# An antibody Fv against an Agrobacterium DUF982 protein

Our target is a DUF982 domain-containing protein from Agrobacterium: MSGPSARWSAPVEFNFPSNGSYEVGGPFEALVHMTEQWPAVQGPNFVRARSACRAALAGHKSVDDARTAFEAAVAEARHRH

Our starting antibody Fv, numbered sequentially along each chain, is: VH: QVQLQESGPGLVKPSETLSLTCTVSGFPVSSADQHWVRQAPGKGLEWLGVISKSGSTNYNTPFTSRLTISVDTSKNQFSLKLSSVTAADTAVYYCARDHKGTIKHWGQGTLVTVSS VL: EIVLTQSPDFQSVTPKEKVTITCRASQSVVIFLHWYQQKPDQSPKLLIKHIIILWSGIPSRFSGSGSGTDFTLTINSLEAEDAATYYCQQSEKKPYTFGQGTKLEIK

Co-folded model of the target and the binder:
Amino acid sequence: MSGPSARWSAPVEFNFPSNGSYEVGGPFEALVHMTEQWPAVQGPNFVRARSACRAALAGHKSVDDARTAFEAAVAEARHRH
Amino acid sequence: QVQLQESGPGLVKPSETLSLTCTVSGFPVSSADQHWVRQAPGKGLEWLGVISKSGSTNYNTPFTSRLTISVDTSKNQFSLKLSSVTAADTAVYYCARDHKGTIKHWGQGTLVTVSS
Amino acid sequence: EIVLTQSPDFQSVTPKEKVTITCRASQSVVIFLHWYQQKPDQSPKLLIKHIIILWSGIPSRFSGSGSGTDFTLTINSLEAEDAATYYCQQSEKKPYTFGQGTKLEIK
């Protein structure tokens, strides 16, 4: 399923120190979160995750590949902040 | 409460410079991107440009040679100057605040008429 | 420049009916499509951000759908106060652009 309702088989759960915990269930929610609530310093995994989520929403990449990319971006952001 | 208020002359002569100021309250002007949007009478919305938190500007293509958007952090204001105006620049001018990629706070708008 | 084309330009509507307004983008805007309501002599008001996310204080009879290039705003049981002009707007690529607007009037 493509579009805003596309879901990962399991959500990505994480927290940032300045915020509470988050549960992100698909590439749409991931892009919204990366646009609105991401730390200011962004690394290469952030760029890859944004591209993968965009591609998954366009039907050009699997939602699970986007999930993997998003997990790497979350890990990157937690280590930097 | 976030509020934006436009101010400036309501009448401008052709070939002169239209100058407007937006006074921001409820948040620092430097904490978000700030936009100008206009609407000619009876017409739709037209995006003019933005000044980013860092002070970088981006202007809509027809306005790149005539438009300047600037910020004054000490007064918590940002402004628009549009040079060489014609009757086609008659419009209601809105200042607006971008919050995380979406324009959500709008001023009340001010009508500027270009007439000799 | 990404051109947004709305349909219809104008619609005369009866209260309690379901109303749909469409917005088509000349190229993909991904999820960066937003809807605004503007009543006569008022500033625009954000209704929906990112295709489907209802903004704070907006009644649940409003909803959005679509993806990529084709988007829809739906009003599920129109009320008299919904008479207004509606605009879609994209924030994928500068310059930001608005659709030409859709005016709803009450029959």

Every structure here is computed, and every statement about binding is inferred from those models rather than measured.

## Step 1: VH K100→Y

We begin in CDR-H3 with VH K100→Y. The lysine rests against target E36 and makes a hydrogen bond to its backbone.

The result is a large predicted loss, so the starting design remains our parent, the best design so far and the one we build on. With tyrosine, the Fv has no reliably modelled position on the target. A flexible, positive side chain probably suits this acidic spot better than a bulky ring does.

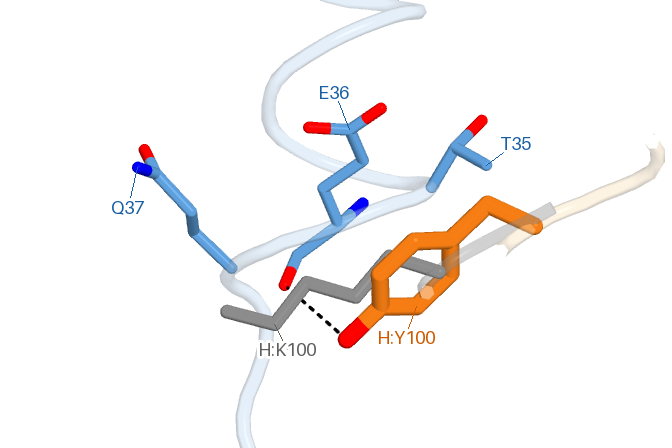
VH K100→Y beside target T35, E36 and Q37, with the old side chain in gray, the new one in orange and target residues in blue. The close-ups each come from a single predicted structure, whose polar contacts are dashed; the text follows the consensus of the predictions, so the two can differ.

## Step 2: VH H99→D

Next door, VH H99→D replaces a histidine that has no consistent contact with the target.

Predicted affinity increases, and we carry VH D99 forward. The aspartate has no consistent contact either, so the interface does not explain the gain. An effect on the shape of the loop is possible, but that is a guess.

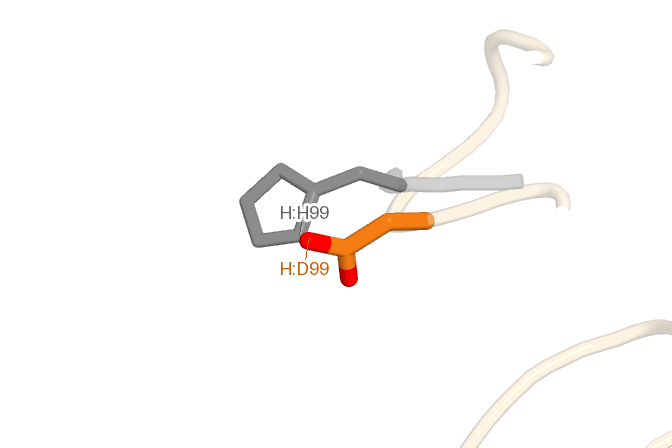
VH H99→D, with no target residue near enough to be drawn.

## Step 3: VL I53→R

Now over to CDR-L2 for VL I53→R. The isoleucine lies against target F28 and V32, hydrophobic residues on a helix.

This change is predicted to be severely damaging, and we keep the isoleucine. The model cannot place the variant with confidence. The likely trouble is that arginine brings a charge to a greasy surface, where it would give up water and get little in return.

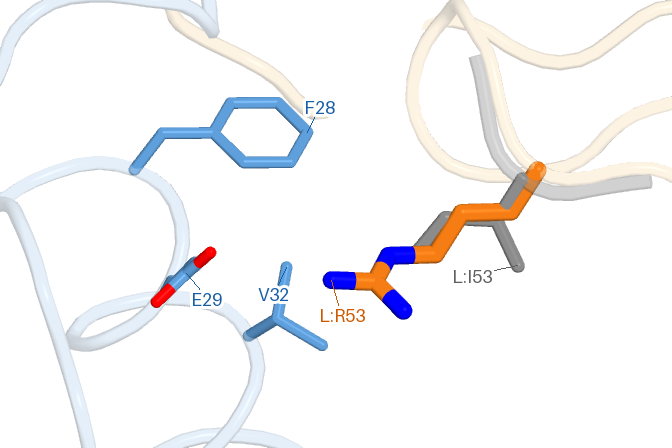
VL I53→R with target F28, E29 and V32.

## Step 4: VL I52→K

One position earlier, we try VL I52→K. This isoleucine touches target F28 and also target P4, which sits in a loop.

Here we get a predicted gain, and VL K52 joins the parent. The lysine keeps both contacts and adds a hydrogen bond to the backbone of target P4. Think of lysine as a hydrocarbon stalk with a polar tip: the stalk can plausibly stand in for isoleucine while the tip reaches a backbone oxygen.

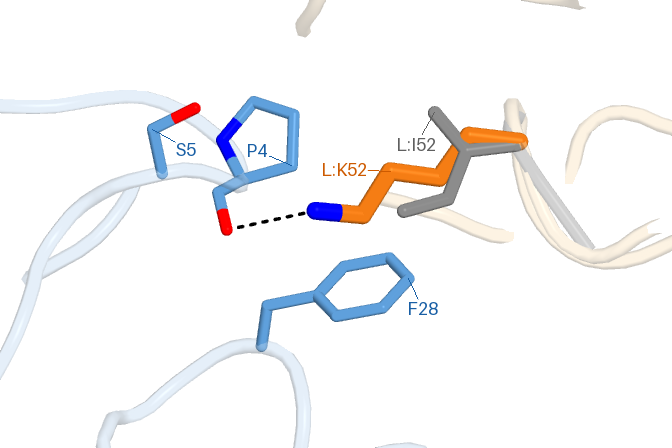
VL I52→K with target P4, S5 and F28.

## Step 5: VH K100→H

Back in CDR-H3, the change is VH K100→H. In the current parent the lysine still leans on target E36, though without the earlier backbone hydrogen bond.

Predicted affinity decreases, so the lysine stays. Histidine touches target E36 as well, which means the contacts alone do not account for the loss. Histidine is mostly neutral, and weaker attraction to the glutamate may play a part in this parent.

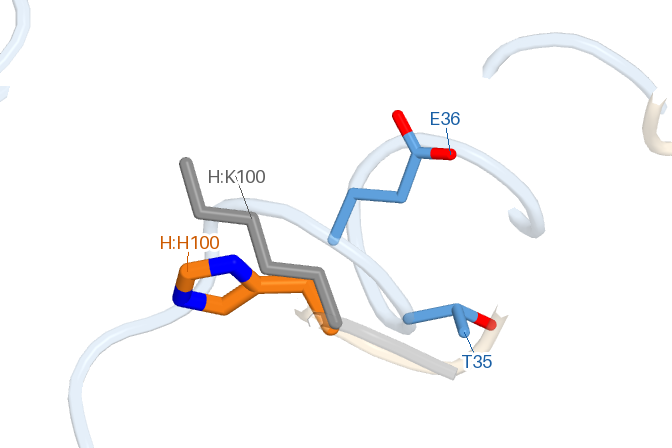
VH K100→H with target T35 and E36.

## Step 6: VL H50→Y

VL H50→Y exchanges one ring for another in CDR-L2. The histidine sits against target F28 and V32 and forms a hydrogen bond with target E36.

The exchange is predicted to be advantageous, and VL Y50 goes forward. Tyrosine preserves those interactions and now also packs against target E36, although VL I31 loses its contact with target V32. The longer ring seems to suit this boundary, offering its face to the hydrophobic residues and its hydroxyl to the acid.

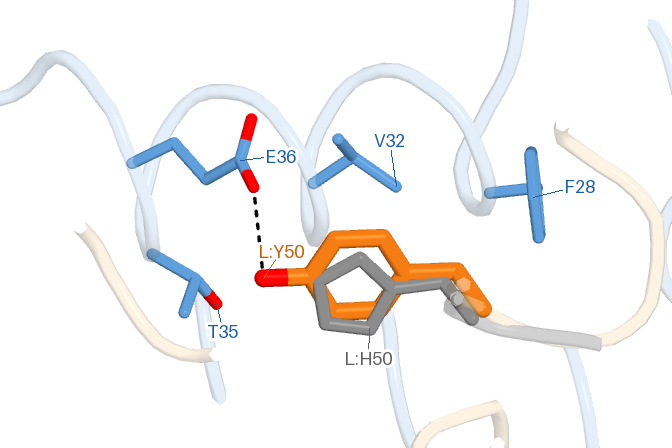
VL H50→Y with target F28, V32, T35 and E36.

## Step 7: VL Y50→E

We stay at that position for VL Y50→E, replacing the tyrosine that covers target F28, V32 and E36 and hydrogen-bonds to the glutamate.

Predicted affinity decreases sharply, and the parent keeps its tyrosine. No trustworthy bound arrangement emerges, so we reason from chemistry. The change removes the aromatic surface and would put a negative charge beside target E36, and either could be costly.

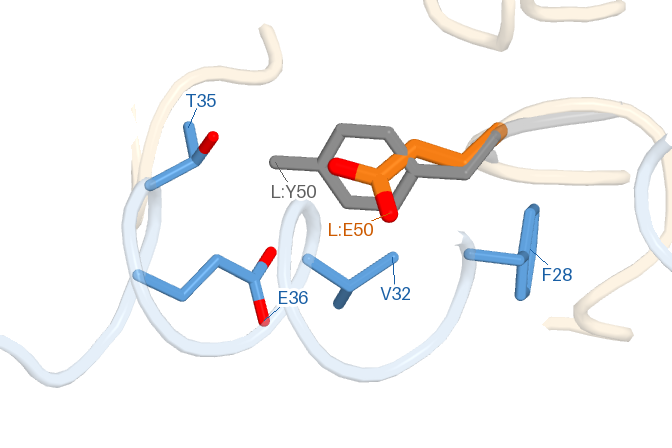
VL Y50→E, overlaid on the parent's pose, with target F28, V32, T35 and E36.

## Step 8: VH K100→Y

Here is VH K100→Y again, now in a parent carrying VH H99→D + VL I52→K + VL H50→Y. The CDR-H3 lysine is in contact with target E36.

Once more the predicted loss is large, and we retain lysine. This time the tyrosine can be modelled against target E36, so simply touching that residue appears insufficient. The missing charge, the added bulk or both may be responsible.

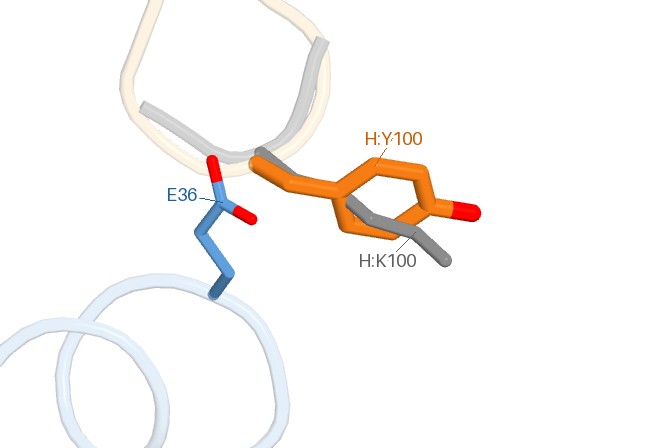
VH K100→Y with target E36.

## Step 9: VL K52→D

VL K52→D reverses a charge in CDR-L2. The lysine lies along target P4 and F28, with its hydrogen bond to the proline's backbone.

The reversal is predicted to be highly damaging and is not kept. The variant's placement is too uncertain for us to read contacts from it. Aspartate is short, has little nonpolar surface and, when charged, cannot donate a side-chain hydrogen bond, so it probably does neither of lysine's jobs.

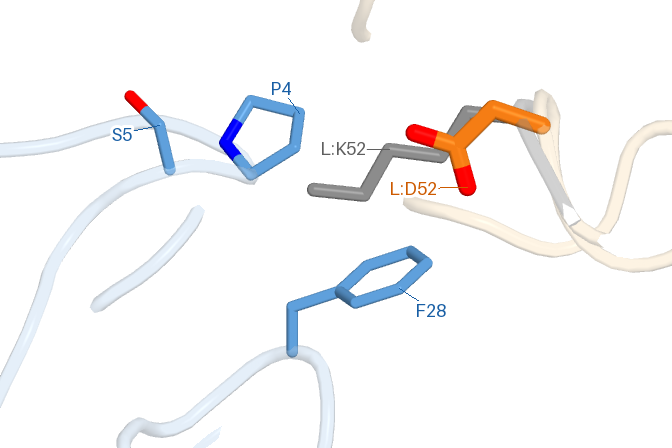
VL K52→D with target P4, S5 and F28.

## Step 10: VL E92→Y

Let's turn to CDR-L3 and VL E92→Y. The glutamate forms a salt bridge with R54, on a helix of the target.

We see a steep predicted loss, which leaves the parent as it is. Tyrosine only grazes target R54. An aromatic ring can stack against arginine, but this one apparently offers little to replace the charge pair.

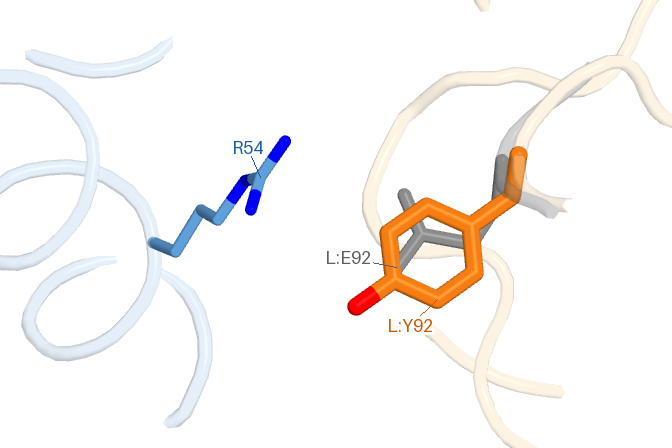
VL E92→Y with target R54.

## Step 11: VL E92→Q

VL E92→Q replaces the same salt-bridge partner of target R54 with a neutral side chain of nearly identical shape.

Again predicted affinity decreases greatly, and glutamate stays. Notice that glutamine still makes a hydrogen bond to target R54. With reach and hydrogen bonding both preserved, the negative charge itself looks like the important feature.

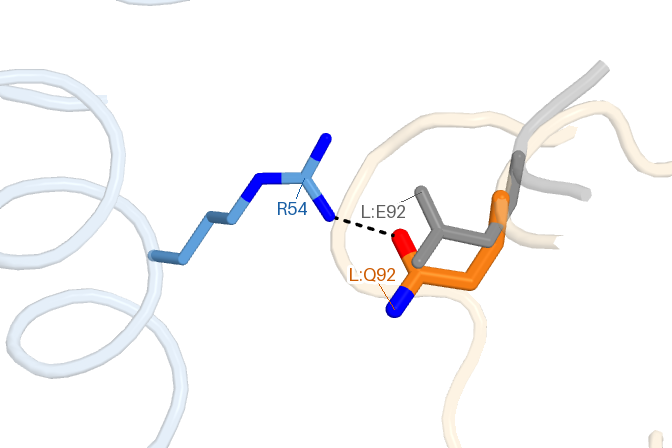
VL E92→Q with target R54.

## Step 12: VH K100→H

We return to VH K100→H, with VL Y50 now in the parent. As before, the CDR-H3 lysine rests on target E36.

This time the change is predicted to be tolerated, with essentially no difference, and the parent keeps lysine. Histidine touches target T35 as well as E36, which may offset the weaker charge. Set beside step 5, this suggests that a positive charge is not essential here and that histidine's effect may depend on its surroundings.

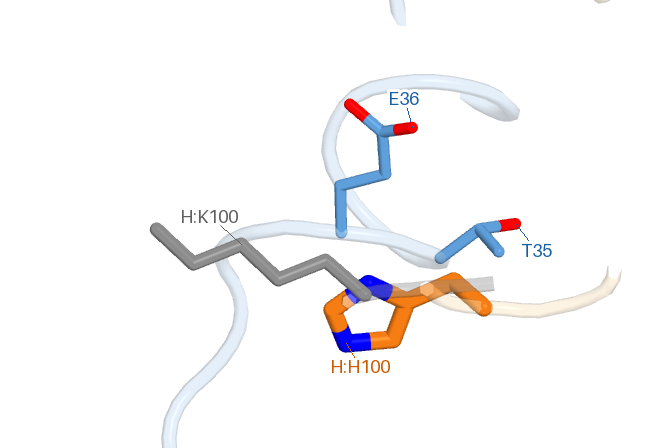
VH K100→H with target T35 and E36.

## Step 13: VL I31→T

In CDR-L1, we have VL I31→T. The isoleucine nestles against the helical residues F28 and L31 of the target.

A large predicted loss follows, so we hold on to isoleucine. The model offers no dependable complex for this variant. Threonine is branched in the same way but is smaller and polar, and it would likely cover this hydrophobic patch poorly.

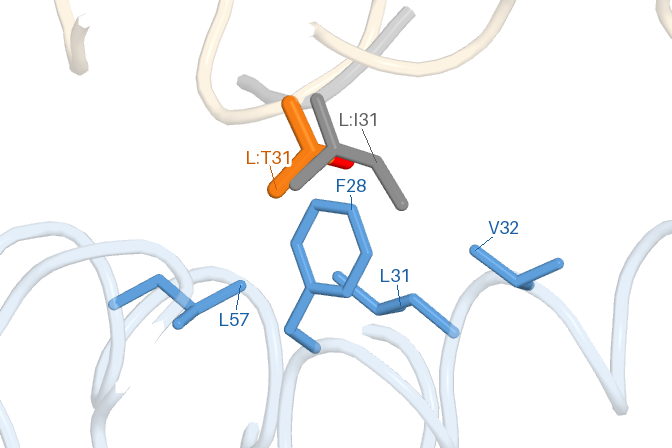
VL I31→T with target F28, L31, V32 and L57.

## Step 14: VL K52→F

VL K52→F puts an aromatic ring in CDR-L2, where lysine contacts target P4 and F28 and hydrogen-bonds to the P4 backbone.

The ring is predicted to be very damaging, and lysine remains. Phenylalanine still touches both target residues, but the hydrogen bond is gone, and neighbouring VL I53 loses contact with target V32. We can infer that the polar tip matters, and that a rigid ring may also disturb how the loop sits.

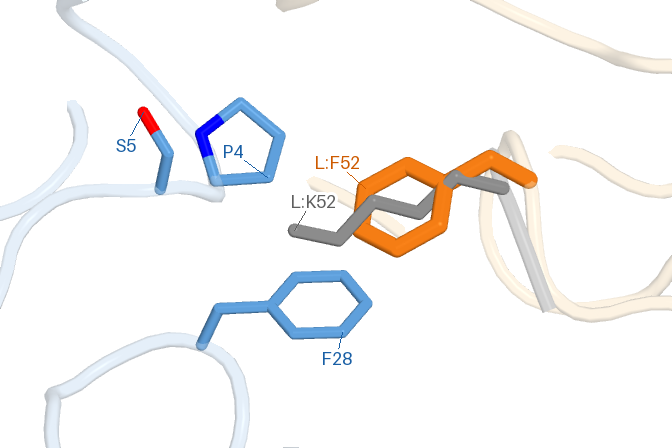
VL K52→F with target P4, S5 and F28.

## Step 15: VL F32→P

Now consider VL F32→P in CDR-L1. The phenylalanine only brushes target T35 and R54.

Predicted affinity decreases, and we set the change aside. Proline makes no lasting contact with the target, although VL I31 regains its contact with target V32. Since the direct contacts lost are faint, the cause may be structural: proline restricts the backbone, and the phenylalanine may help support nearby side chains.

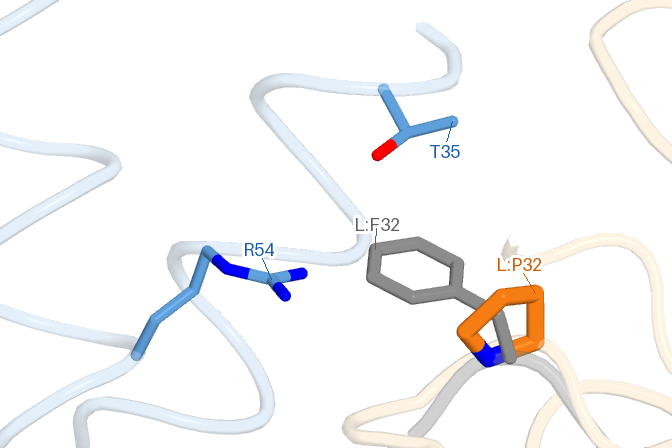
VL F32→P with target T35 and R54.

## Step 16: VL I53→W

VL I53→W enlarges the CDR-L2 side chain that lies on target F28 and V32.

The outcome is a predicted loss, so isoleucine stays. Tryptophan touches the same target residues, leaving no obvious explanation in the contacts. The penalty is milder than arginine's in step 3, consistent with a site that prefers a hydrophobic side chain and fits a compact one best.

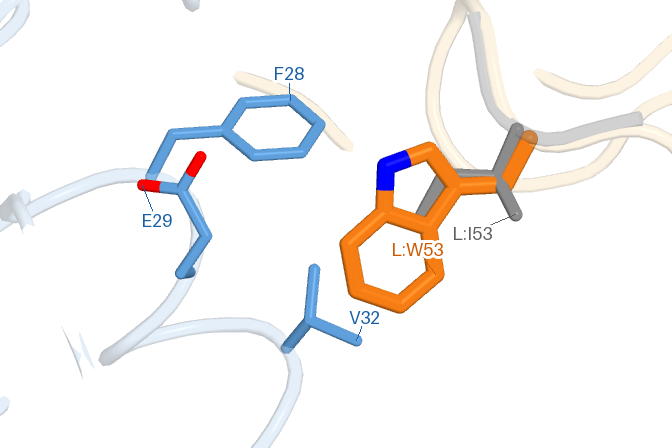
VL I53→W with target F28, E29 and V32.

## The resulting design: VH H99→D + VL H50→Y + VL I52→K

The best design in the series is the parent we have had since step 6. It shows a large predicted gain over the start, and its interface is modelled with confidence.

Its sequence is: VH: QVQLQESGPGLVKPSETLSLTCTVSGFPVSSADQHWVRQAPGKGLEWLGVISKSGSTNYNTPFTSRLTISVDTSKNQFSLKLSSVTAADTAVYYCARDDKGTIKHWGQGTLVTVSS VL: EIVLTQSPDFQSVTPKEKVTITCRASQSVVIFLHWYQQKPDQSPKLLIKYIKILWSGIPSRFSGSGSGTDFTLTINSLEAEDAATYYCQQSEKKPYTFGQGTKLEIK

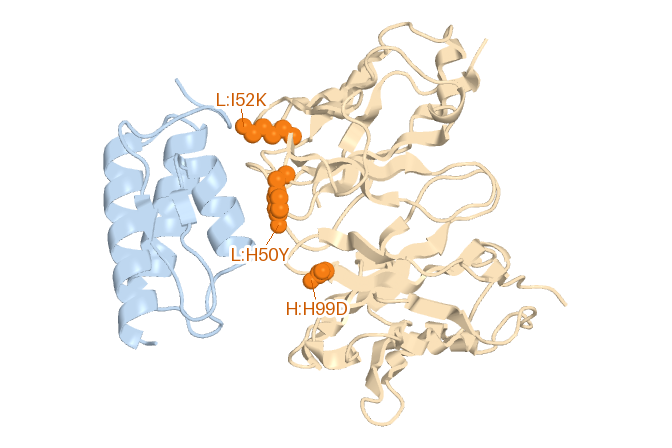
The whole final complex, with the target in pale blue, the binder in pale orange and the side chains that differ from the start as orange spheres.

## What this target wants from a binder

So what do the predictions favor? First, they favor well-fitted nonpolar cover for target F28, L31 and V32, supplied by VL I31, VL I53 and the ring of VL Y50. A smaller polar residue at VL 31 is disfavored, as are arginine and the bulky tryptophan at VL 53.

Second, they favor complementary partners for the charges around that patch. Target E36 takes a hydrogen bond from VL Y50 and forms salt bridges with framework residue VL K49 and with VH K104 in CDR-H3, though neither lysine is varied here. An acid at VL 50 is best avoided. At VH 100, lysine is the dependable choice, histidine at best matches it, and tyrosine brings a large predicted loss. Target R54, which also touches VL V30, calls for a negative charge at VL 92, where even glutamine falls far short.

Third, they favor a long, flexible hydrogen-bond donor at VL 52, where lysine lies on target P4 and F28 and reaches the backbone of the target's loop. Isoleucine does less well there, and aspartate and phenylalanine fall far below lysine.

Finally, the predictions favor aspartate over histidine at VH 99 and phenylalanine over proline at VL 32. These positions have little or no direct contact with the target, so the residues beside the interface deserve our attention too.